Designing an antibody Fv against a Lactobacillaceae CSD domain-containing protein

Target sequence: MIKGIVQEFDLKKGFGFIYDEFMDTDYFVHYTAITTDGFKTLKPEQNVEFQLAKGPKGYQAINVTVLD

Starting Fv, with each chain numbered sequentially: VH: DVHLQESGPGLVKPSQSLSLTCYVTGYSITSFTTKTWIRQFPGNKLEWMGYIAFSGNTYYNPSLKNRISITRDTSKNQFFLKLNSVTAEDTASYYCAAVLRINFEEKDYWGQGTTLTVSS VL: QIVLTQSPAIMSASPGEKVTLTCSASSTVEQGVYYWYQQKPGSSPKLWIYSTSNLASGVPARFSGSGSGTSYSLTISSLEAEDGASYFCHQVYEGLQTFGGGTKLEIK

Backbone model:
């Protein structure tokens, strides 16, 4: 599991970006990849754990769990 | 508007330390994901030197790791490069750069660069 | 440490031509992320392509990126005079970053 920081998340469109400082890269996250119970959303500055999956435009975040 | 500007001594003698400041206006550096130093040698080759993440963690090019220090001062909205034990091979243009994600766009900001010459 | 090789160092082409710039990595790095930067004389580099194939904001649609393993490329489908610049590939993996030596694209 990779650690990251949520940068932005669009509640209406259901996607956002998670920054991995070790890779110096933002990864796309779709709300369906969020494993949090209840309403699947993220907020800026949340700490998350995630995995990478190869998507059509490169790697994206999957199995995203909010740590705090 | 976000603006970055490098400032430094222009000339440094061999074996001394190089110190550069990146002055940032138009946005708080605590909002950037990274704060990065890159240099460009005569002949246009680019070298990534290192970065300081928004967490404060630093990551350095292994070729420089025993000579380099990148720090920040959030109260002055500045970040810094220190390179010890310089030689003529450190003569280059030095750039500071920063990354900001806003409105679902990642924006990459670079200073104009400042030339540093290492000469006796 | 990964070495990125860009060949040729200088390339010339005429407006309307298809141009492909290449970047070769010294070894395969799984989950390594590749970028391209454009730099015009007197200016700092600009992010042009990220994650191999995604155009940065404001980059014309005539540009595309592709690649896998150790072989990556930037393609201009129909060259325009404003595309004359140096292009650098860049690779990021686990706290390490490397630039290629660059290819200077000159317009005939």
């Amino acid at each position: 599991m990779i650690k990251g920081i949520v940068q932005e998340f669009d509640l209406k469109k259901g996607f956002g970006f998670i920054y991995d400082e070790f890779m110096d890269t933002d990864y796309f996250v779709h709300y369906t990849a969020i494993t949090t119970d209840g309403f699947k959303t993220l907020k800026p500055e949340q700490n998350v754990e995630f995995q990478l999956a190869k998507g059509p435009k490169g790697y994206q975040a999957i199995n995203v769990t909010v740590l705090d | 508007d976000v603006h970055l500007q490098e400032s430094g001594p222009g000339l440094v003698k061999p074996s001394q330390s190089l110190s550069l400041t990146c002055y940032v206006t138009g946005y708080s550096i605590t909002s950037f994901t990274t704060k990065t130093w890159i240099r460009q040698f005569p002949g246009n080759k680019l070298e990534w030197m290192g970065y300081i993440a928004f967490s404060g963690n630093t990551y350095y090019n292994p070729s420089l790791k025993n000579r380099i220090s990148i720090t920040r001062d959030t109260s002055k909205n500045q970040f810094f490069l220190k390179l010890n034990s310089v030689t003529a091979e450190d003569t280059a243009s030095y750039y500071c750069a920063a990354v900001l994600r806003i409105n679902f766009e990642e924006k990459d900001y670079w200073g104009q660069g400042t030339t540093l010459t290492v000469s006796s | 440490q990964i070495v990125l090789t860009q060949s040729p160092a200088i390339m010339s082409a005429s407006p309307g031509e298809k141009v492909t710039l290449t970047c070769s990595a010294s070894s395969t790095v799984e989950q390594g992320v590749y970028y391209w930067y454009q730099q015009k004389p007197g200016s700092s580099p600009k992010l042009w392509i990220y994650s191999t194939s995604n155009l940065a904001s404001g980059v014309p649609a005539r540009f595309s990126g592709s690649g896998s393993g150790t072989s990556y490329s930037l393609t201009i489908s129909s060259l325009e005079a404003e595309d004359g610049a140096s292009y650098f590939c860049h690779q990021v993996y686990e706290g390490l970053q490397t630039f290629g030596g660059g290819t200077k694209l000159e317009i005939k």

All structures and changes in binding described here come from computation, and none has been measured.

1. The first trial puts serine in place of H:Thr34, a CDR-H1 residue that rests against the target's Tyr19 and Asp24. (H: and L: mark the binder's heavy and light chains, and residues without a prefix are the target's.) The substitution is a predicted gain for binding. The serine hydrogen-bonds to Asp24, and the backbone of neighboring H:Thr33 gains a hydrogen bond to Tyr19. Serine keeps threonine's hydroxyl but lacks its methyl group, which probably lets the loop settle where both bonds can form. This design becomes the baseline, the best so far, on which the next trial is built and judged.

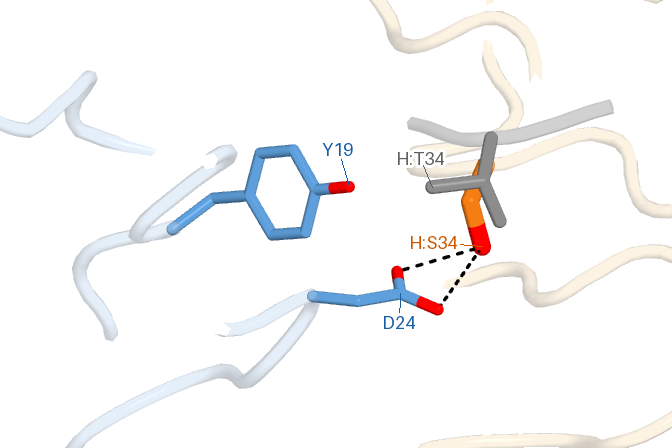
Serine in place of H:Thr34 near Tyr19 and Asp24, with the old side chain in gray, the new one in orange and target residues in blue. Here and below, any dashes link polar atoms that lie close in one sampled model; the text goes by what most predictions agree on, which may be fewer bonds.

2. This trial combines tyrosine in place of H:Phe54 with threonine in place of L:Val92. The phenylalanine, in CDR-H2, touches Ile5, and the valine, in CDR-L3, touches Met23. Carrying both, the binder is predicted to improve on the baseline. H:Tyr54 keeps Ile5 and also reaches Tyr19, while L:Thr92 hydrogen-bonds to the backbone of Met23. Elsewhere, L:Val33 meets Thr25 and L:Tyr93 meets Met23, though H:Arg101 loses touch with Glu8. Each substitution adds a hydroxyl while roughly preserving shape, which may suit these partly polar surroundings, but neither can be credited separately. Both join the baseline.

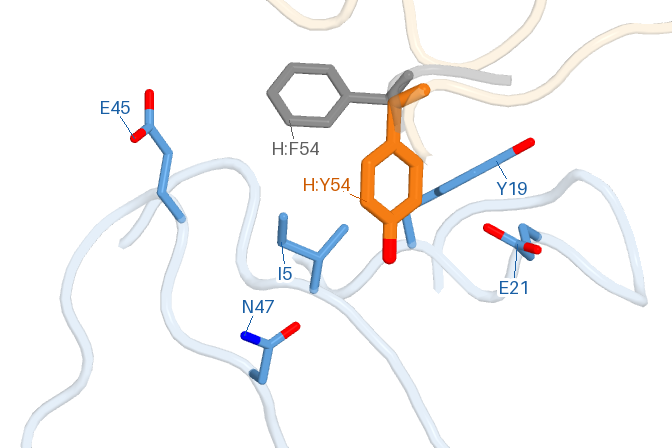
Tyrosine in place of H:Phe54, with the target's Ile5, Tyr19 and Glu21 among the residues drawn.

3. Two CDR-H2 positions change together, with arginine in place of H:Tyr51 and threonine in place of H:Tyr59. H:Tyr51 hydrogen-bonds to the backbone of Glu21 and Phe22 and lies against Asp24. H:Tyr59 hydrogen-bonds to Glu21 and covers both it and Phe22. In this variant, predicted recognition of the target is much poorer. The arginine forms a salt bridge with Asp24 and hydrogen bonds to Tyr19 and the Glu21 backbone, but the threonine makes no lasting contact, and L:Val33 leaves Thr25. The new polar bonds apparently cannot make up for removing both rings from around this target loop, although the blame cannot be divided between the substitutions. The baseline stands.

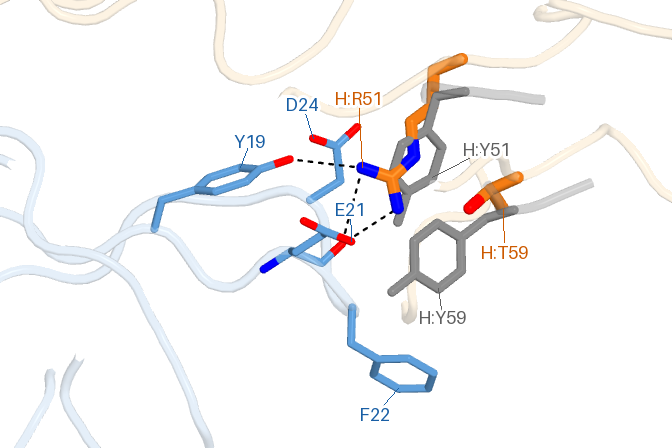
Arginine in place of H:Tyr51 and threonine in place of H:Tyr59, shown with Tyr19, Glu21, Phe22 and Asp24.

4. Next comes tyrosine in place of L:Gln31, a CDR-L1 residue in contact with the target's Tyr59. Given this substitution, the binder is expected to bind the target about as well as before. The ring touches Leu52 as well as Tyr59, but L:Glu30 loses its hydrogen bond to that target tyrosine, and H:Tyr51 loses its bond to the Phe22 backbone. The added nonpolar contact and the lost bonds may roughly cancel. The baseline keeps glutamine.

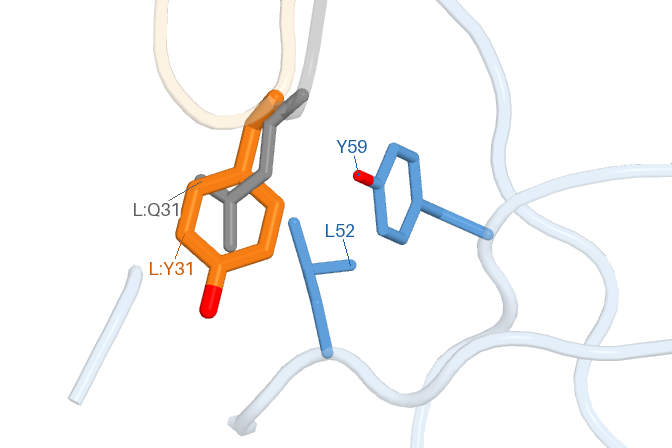
Tyrosine in place of L:Gln31, beside the target's Leu52 and Tyr59.

5. Here serine stands in place of H:Tyr59, whose side chain hydrogen-bonds to Glu21 and lies over Glu21 and Phe22. The variant is predicted to bind less strongly than the baseline. Serine has no stable contact with the target, and although the H:Ser55 backbone gains a bond to Glu21 and H:Arg101 touches Gln7, these do not appear to compensate. A hydroxyl on so short a side chain presumably cannot reach the loop, and the ring's covering surface is gone too. The tyrosine stays.

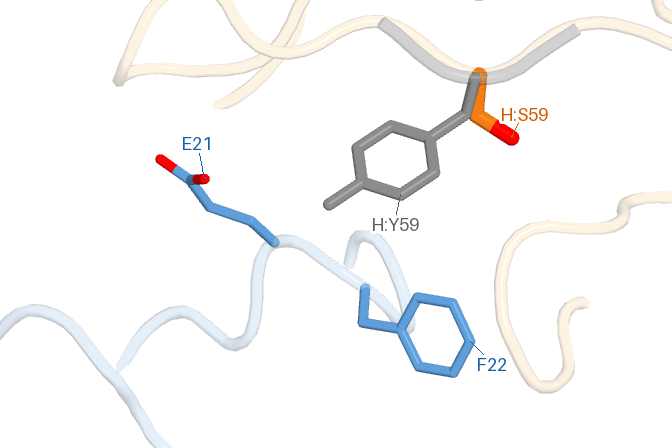
Serine in place of H:Tyr59, shown with the target's Glu21 and Phe22.

6. This trial has phenylalanine in place of H:Arg101, a CDR-H3 residue that lies against Phe17 and Asp26 and forms a salt bridge with the latter. With phenylalanine included, the binder is expected to track the baseline closely. The salt bridge disappears, but the ring contacts Gln7, Glu8, Phe17 and Asp26. This suggests that the charge is replaceable when another large side chain covers the same stretch of the target's strands. The baseline retains arginine.

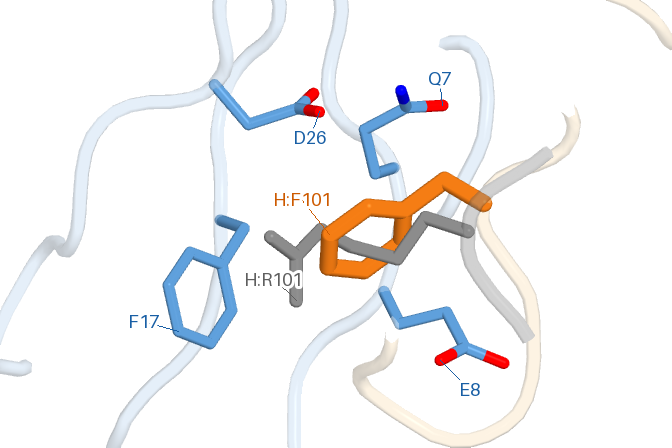
Phenylalanine in place of H:Arg101, shown with Gln7, Glu8, Phe17 and Asp26.

7. The substitution here is arginine in place of H:Thr33, in CDR-H1. The threonine touches Tyr19 and hydrogen-bonds to it through its own backbone. The change is predicted to be essentially binding-neutral. Arginine keeps both interactions and extends to Asp26 to form a salt bridge, while H:Arg101 picks up Gln7. Asp26 already has H:Arg101 as a partner, so another positive charge may earn no more than it costs to immobilize a flexible side chain and strip away its water. The substitution is not carried forward.

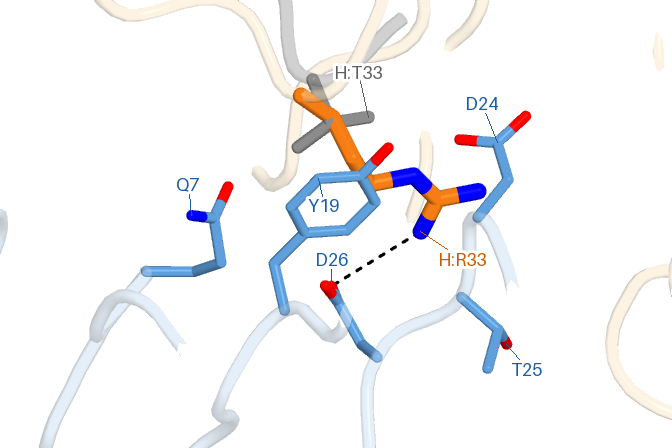
Arginine in place of H:Thr33, with Tyr19 and Asp26 among the target residues drawn.

8. In CDR-L3, tryptophan goes in place of L:Tyr93, which leans on Met23. Carrying it, the binder is predicted to be severely impaired in binding relative to the baseline. Tryptophan still touches Met23, and the L:Gly32 backbone gains a hydrogen bond to Thr25. However, L:Glu94 loses contact with Phe22, L:Gly95 loses its backbone-to-backbone bond with that residue, and L:Gln31 leaves the target's Tyr59. The larger ring probably displaces the light-chain loops, showing how a substitution can keep its own contact while spoiling those of its neighbors. The baseline is unchanged.

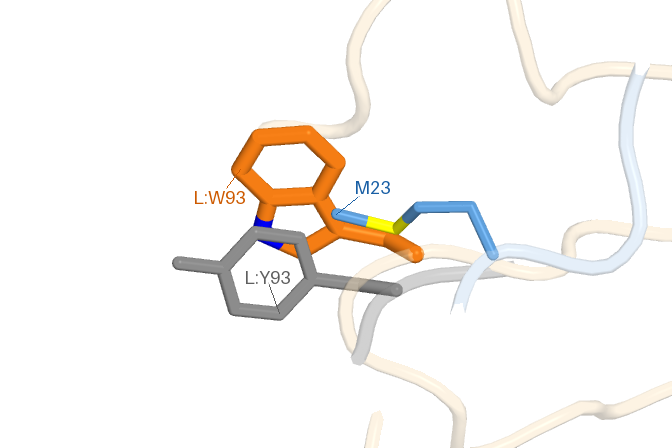
Tryptophan in place of L:Tyr93, next to the target's Met23.

9. Now arginine is tried in place of L:Tyr35, a CDR-L1 residue that hydrogen-bonds to Thr25. In this variant, modelled recognition of the target remains about the same. Arginine bonds instead to the backbone of Asp24, without forming a salt bridge, and H:Arg101 gains contact with Gln7. One hydrogen bond to this strand seems to serve about as well as another. The baseline keeps tyrosine.

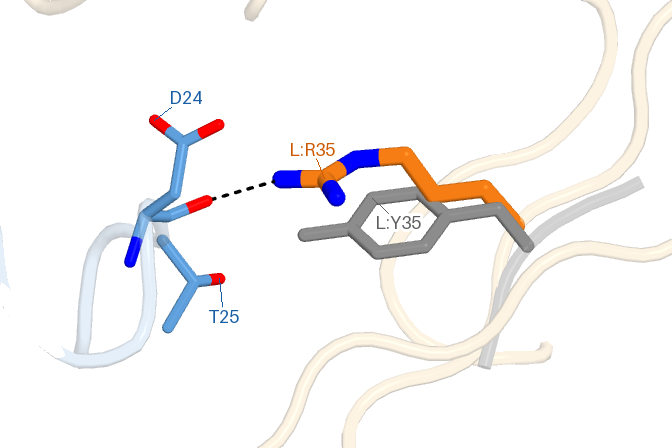
Arginine in place of L:Tyr35, shown with Asp24 and Thr25.

10. This trial puts valine in place of H:Phe104, in CDR-H3. The phenylalanine spreads across Glu8, Phe9, Asp10, Phe15 and Phe17, and its backbone hydrogen-bonds to Glu8. Given valine, the binder is expected to bind the target worse. The backbone bond survives, but the side chain now meets only Phe15 and Phe17, and H:Asn103 loses its own backbone bond to Glu8. Valine is hydrophobic, yet it seems too small to cover this broad, aromatic patch and steady the loop. Phenylalanine remains.

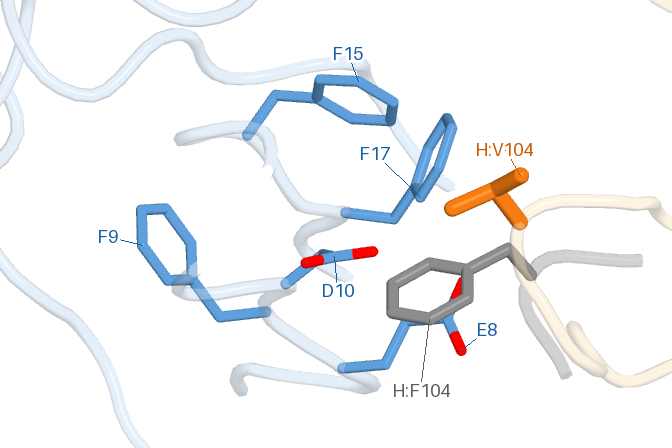
Valine in place of H:Phe104, shown with Glu8, Phe9, Asp10, Phe15 and Phe17.

11. Valine is next tried in place of H:Arg101, the residue that touches Phe17 and pairs with Asp26. The variant is predicted to bind less strongly. Valine contacts Gln7 and Glu8 but reaches neither Phe17 nor Asp26. Elsewhere, H:Glu106 comes up against the like-charged Asp26, L:Asn54 bonds to the Lys57 backbone, and L:Glu30 loses its bond to the target's Tyr59. Since uncharged phenylalanine is tolerated in trial 6, the likely fault is valine's short reach more than its lack of charge. The baseline keeps arginine.

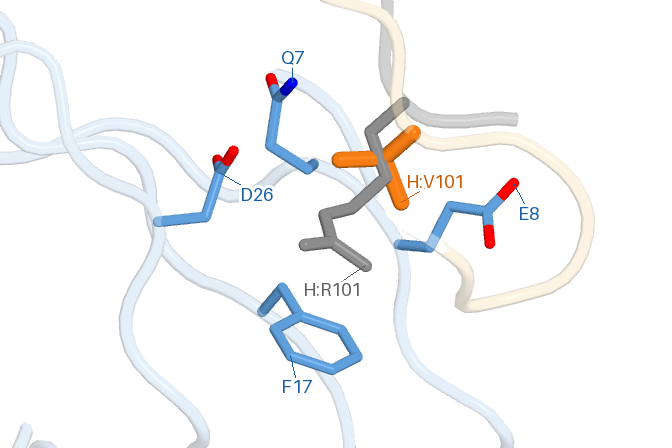
Valine in place of H:Arg101, shown with Gln7, Glu8, Phe17 and Asp26.

12. Here lysine is in place of H:Tyr51, which bonds to the backbone of Glu21 and Phe22 and rests on Asp24. With lysine included, the binder is expected to underperform the baseline. Lysine keeps the Glu21 bond and forms a salt bridge with Asp24, but gives up the Phe22 bond. That bond also disappears in trial 4 with no net predicted cost, so the missing ring may matter more. As the arginine in trial 3 also suggests, a rigid tyrosine seems to fit here better than a flexible cation. The substitution is dropped.

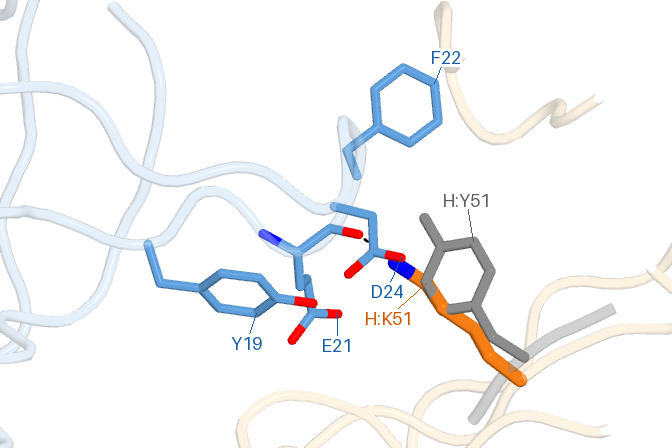
Lysine in place of H:Tyr51, shown with Tyr19, Glu21, Phe22 and Asp24.

13. This trial places arginine at the position of H:Tyr59, the ring that covers Glu21 and Phe22 and hydrogen-bonds to the former. The substitution is a predicted loss for binding. Arginine bonds to the Phe22 backbone but makes no salt bridge with Glu21 and does not reproduce the ring's close contacts. L:Tyr93 also loses Met23. Taken with the serine result, this implies that neither a hydroxyl nor length is enough, and that the position favors a flat ring bearing a hydrogen-bonding group. The baseline stands.

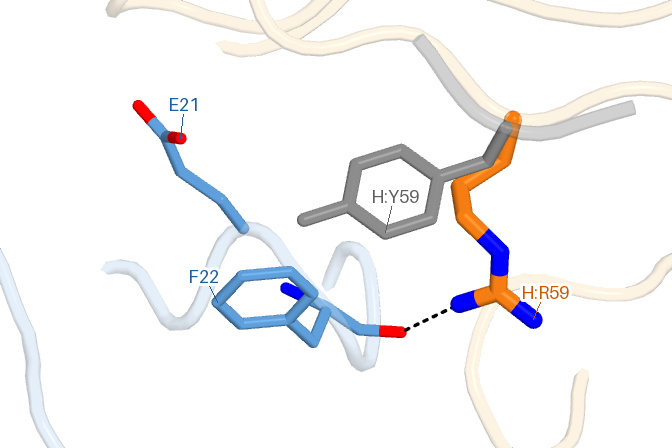
Arginine in place of H:Tyr59, shown with the target's Glu21 and Phe22.

14. Serine now goes in place of H:Asp108, a CDR-H3 residue with no persistent contact with the target. Carrying serine, the binder is improved in predicted binding over the baseline. The new residue makes no lasting contact either, but H:Arg101 now touches Gln7 and Glu8. The contacts alone do not explain the result. Removing the aspartate may let the loop shift, or may ease repulsion from a target surface rich in acidic residues. H:Ser108 joins the baseline.

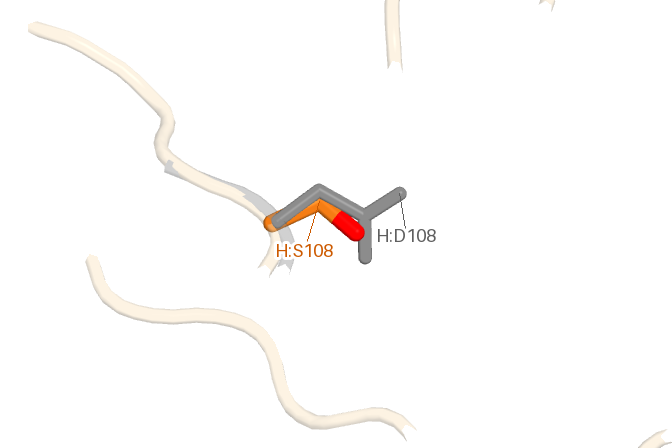
Serine in place of H:Asp108, with no target residue close enough to be drawn.

15. This trial has histidine in place of H:Phe104, whose ring spans Glu8, Phe9, Asp10, Phe15 and Phe17 while its backbone bonds to Glu8. In the histidine variant, predicted recognition of the target is poorer. Histidine keeps the backbone bond, adds side-chain hydrogen bonds to Glu8 and Asp10, and still touches Phe15, but it loses Phe9 and Phe17. Together with the valine result, this suggests that the patch needs a side chain that is both large and nonpolar. The baseline keeps phenylalanine.

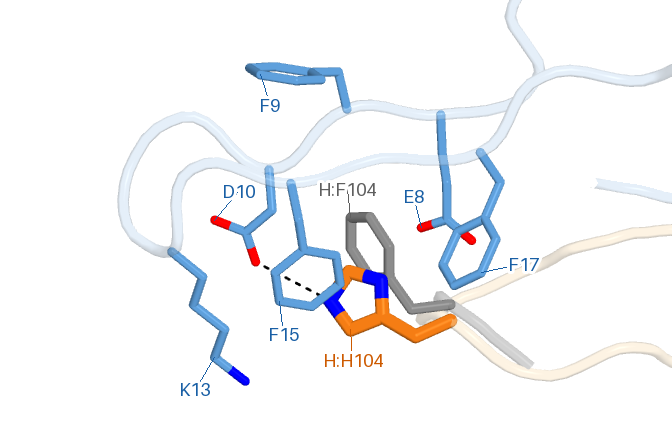
Histidine in place of H:Phe104, with Glu8, Phe9, Asp10, Phe15 and Phe17 among the target residues drawn.

16. In CDR-H2, threonine goes in place of H:Ser55, which hydrogen-bonds to Glu21. Given threonine, the binder is expected to bind the target much as the baseline does. The hydrogen bond persists, and the side chain now also nestles against Glu21. The shared hydroxyl probably does the useful work, with a methyl group adding little beside a charged residue. Serine is retained.

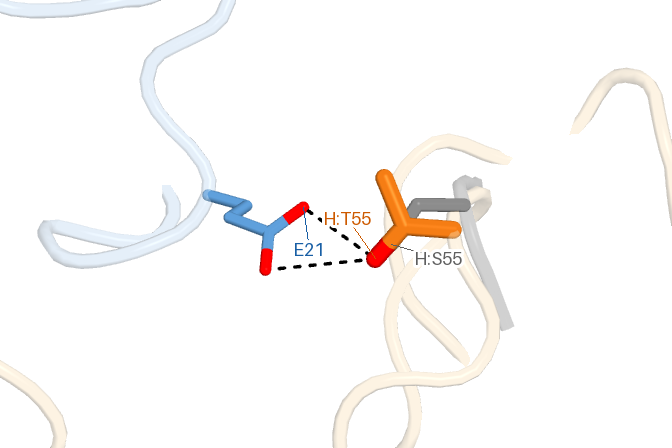
Threonine in place of H:Ser55, next to the target's Glu21.

The best design overall is the one from trial 14, which carries H:Ser34, H:Tyr54, H:Ser108 and L:Thr92. It is predicted to bind far better than the starting Fv, and its interface is modelled with confidence.

Final design: VH: DVHLQESGPGLVKPSQSLSLTCYVTGYSITSFTSKTWIRQFPGNKLEWMGYIAYSGNTYYNPSLKNRISITRDTSKNQFFLKLNSVTAEDTASYYCAAVLRINFEEKSYWGQGTTLTVSS VL: QIVLTQSPAIMSASPGEKVTLTCSASSTVEQGVYYWYQQKPGSSPKLWIYSTSNLASGVPARFSGSGSGTSYSLTISSLEAEDGASYFCHQTYEGLQTFGGGTKLEIK

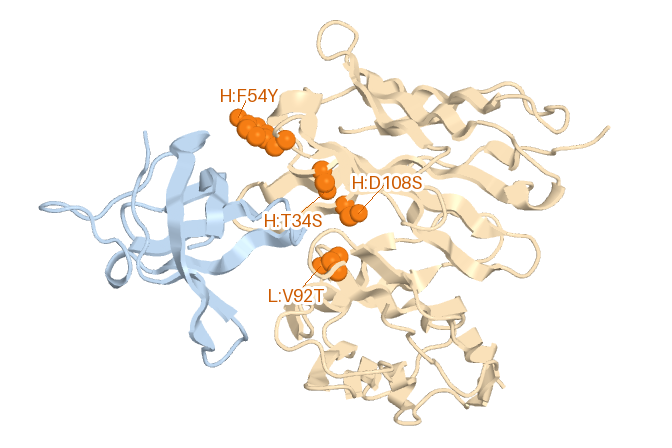
The whole final complex, with the target in pale blue, the binder in pale orange and the side chains that differ from the start as orange spheres.

The predictions favor a binder that holds two regions of this target. On the strands around Phe9, Phe15 and Phe17, they favor a large nonpolar ring at H:104, with CDR-H3 backbone bonds to Glu8. Beside it, H:101 needs enough size to reach Phe17 and Asp26, which either arginine or phenylalanine provides. Around the loop from Glu21 to Met23, they favor tyrosines at H:51, H:59 and L:93, with CDR-L3 seated so that L:Gly95 can bond to the Phe22 backbone.

Small hydroxyl side chains suit the polar groups nearby: serine at H:34 for Asp24, and serine or threonine at H:55 for Glu21. Tyrosine at H:54 and threonine at L:92 are favored as a pair, and serine is preferred to aspartate at H:108, away from direct contact. H:33, L:31 and L:35 each tolerate the one alternative tried, without predicted benefit.

The predictions argue against shrinking H:59, H:101 or H:104, making H:104 polar, or enlarging L:93 to tryptophan. They also discourage trading the tyrosines at H:51 and H:59 for positive charges. Although this surface is acidic, no variant that adds a salt bridge improves predicted binding, and the modelled gains come from modest changes that leave the aromatic contacts in place.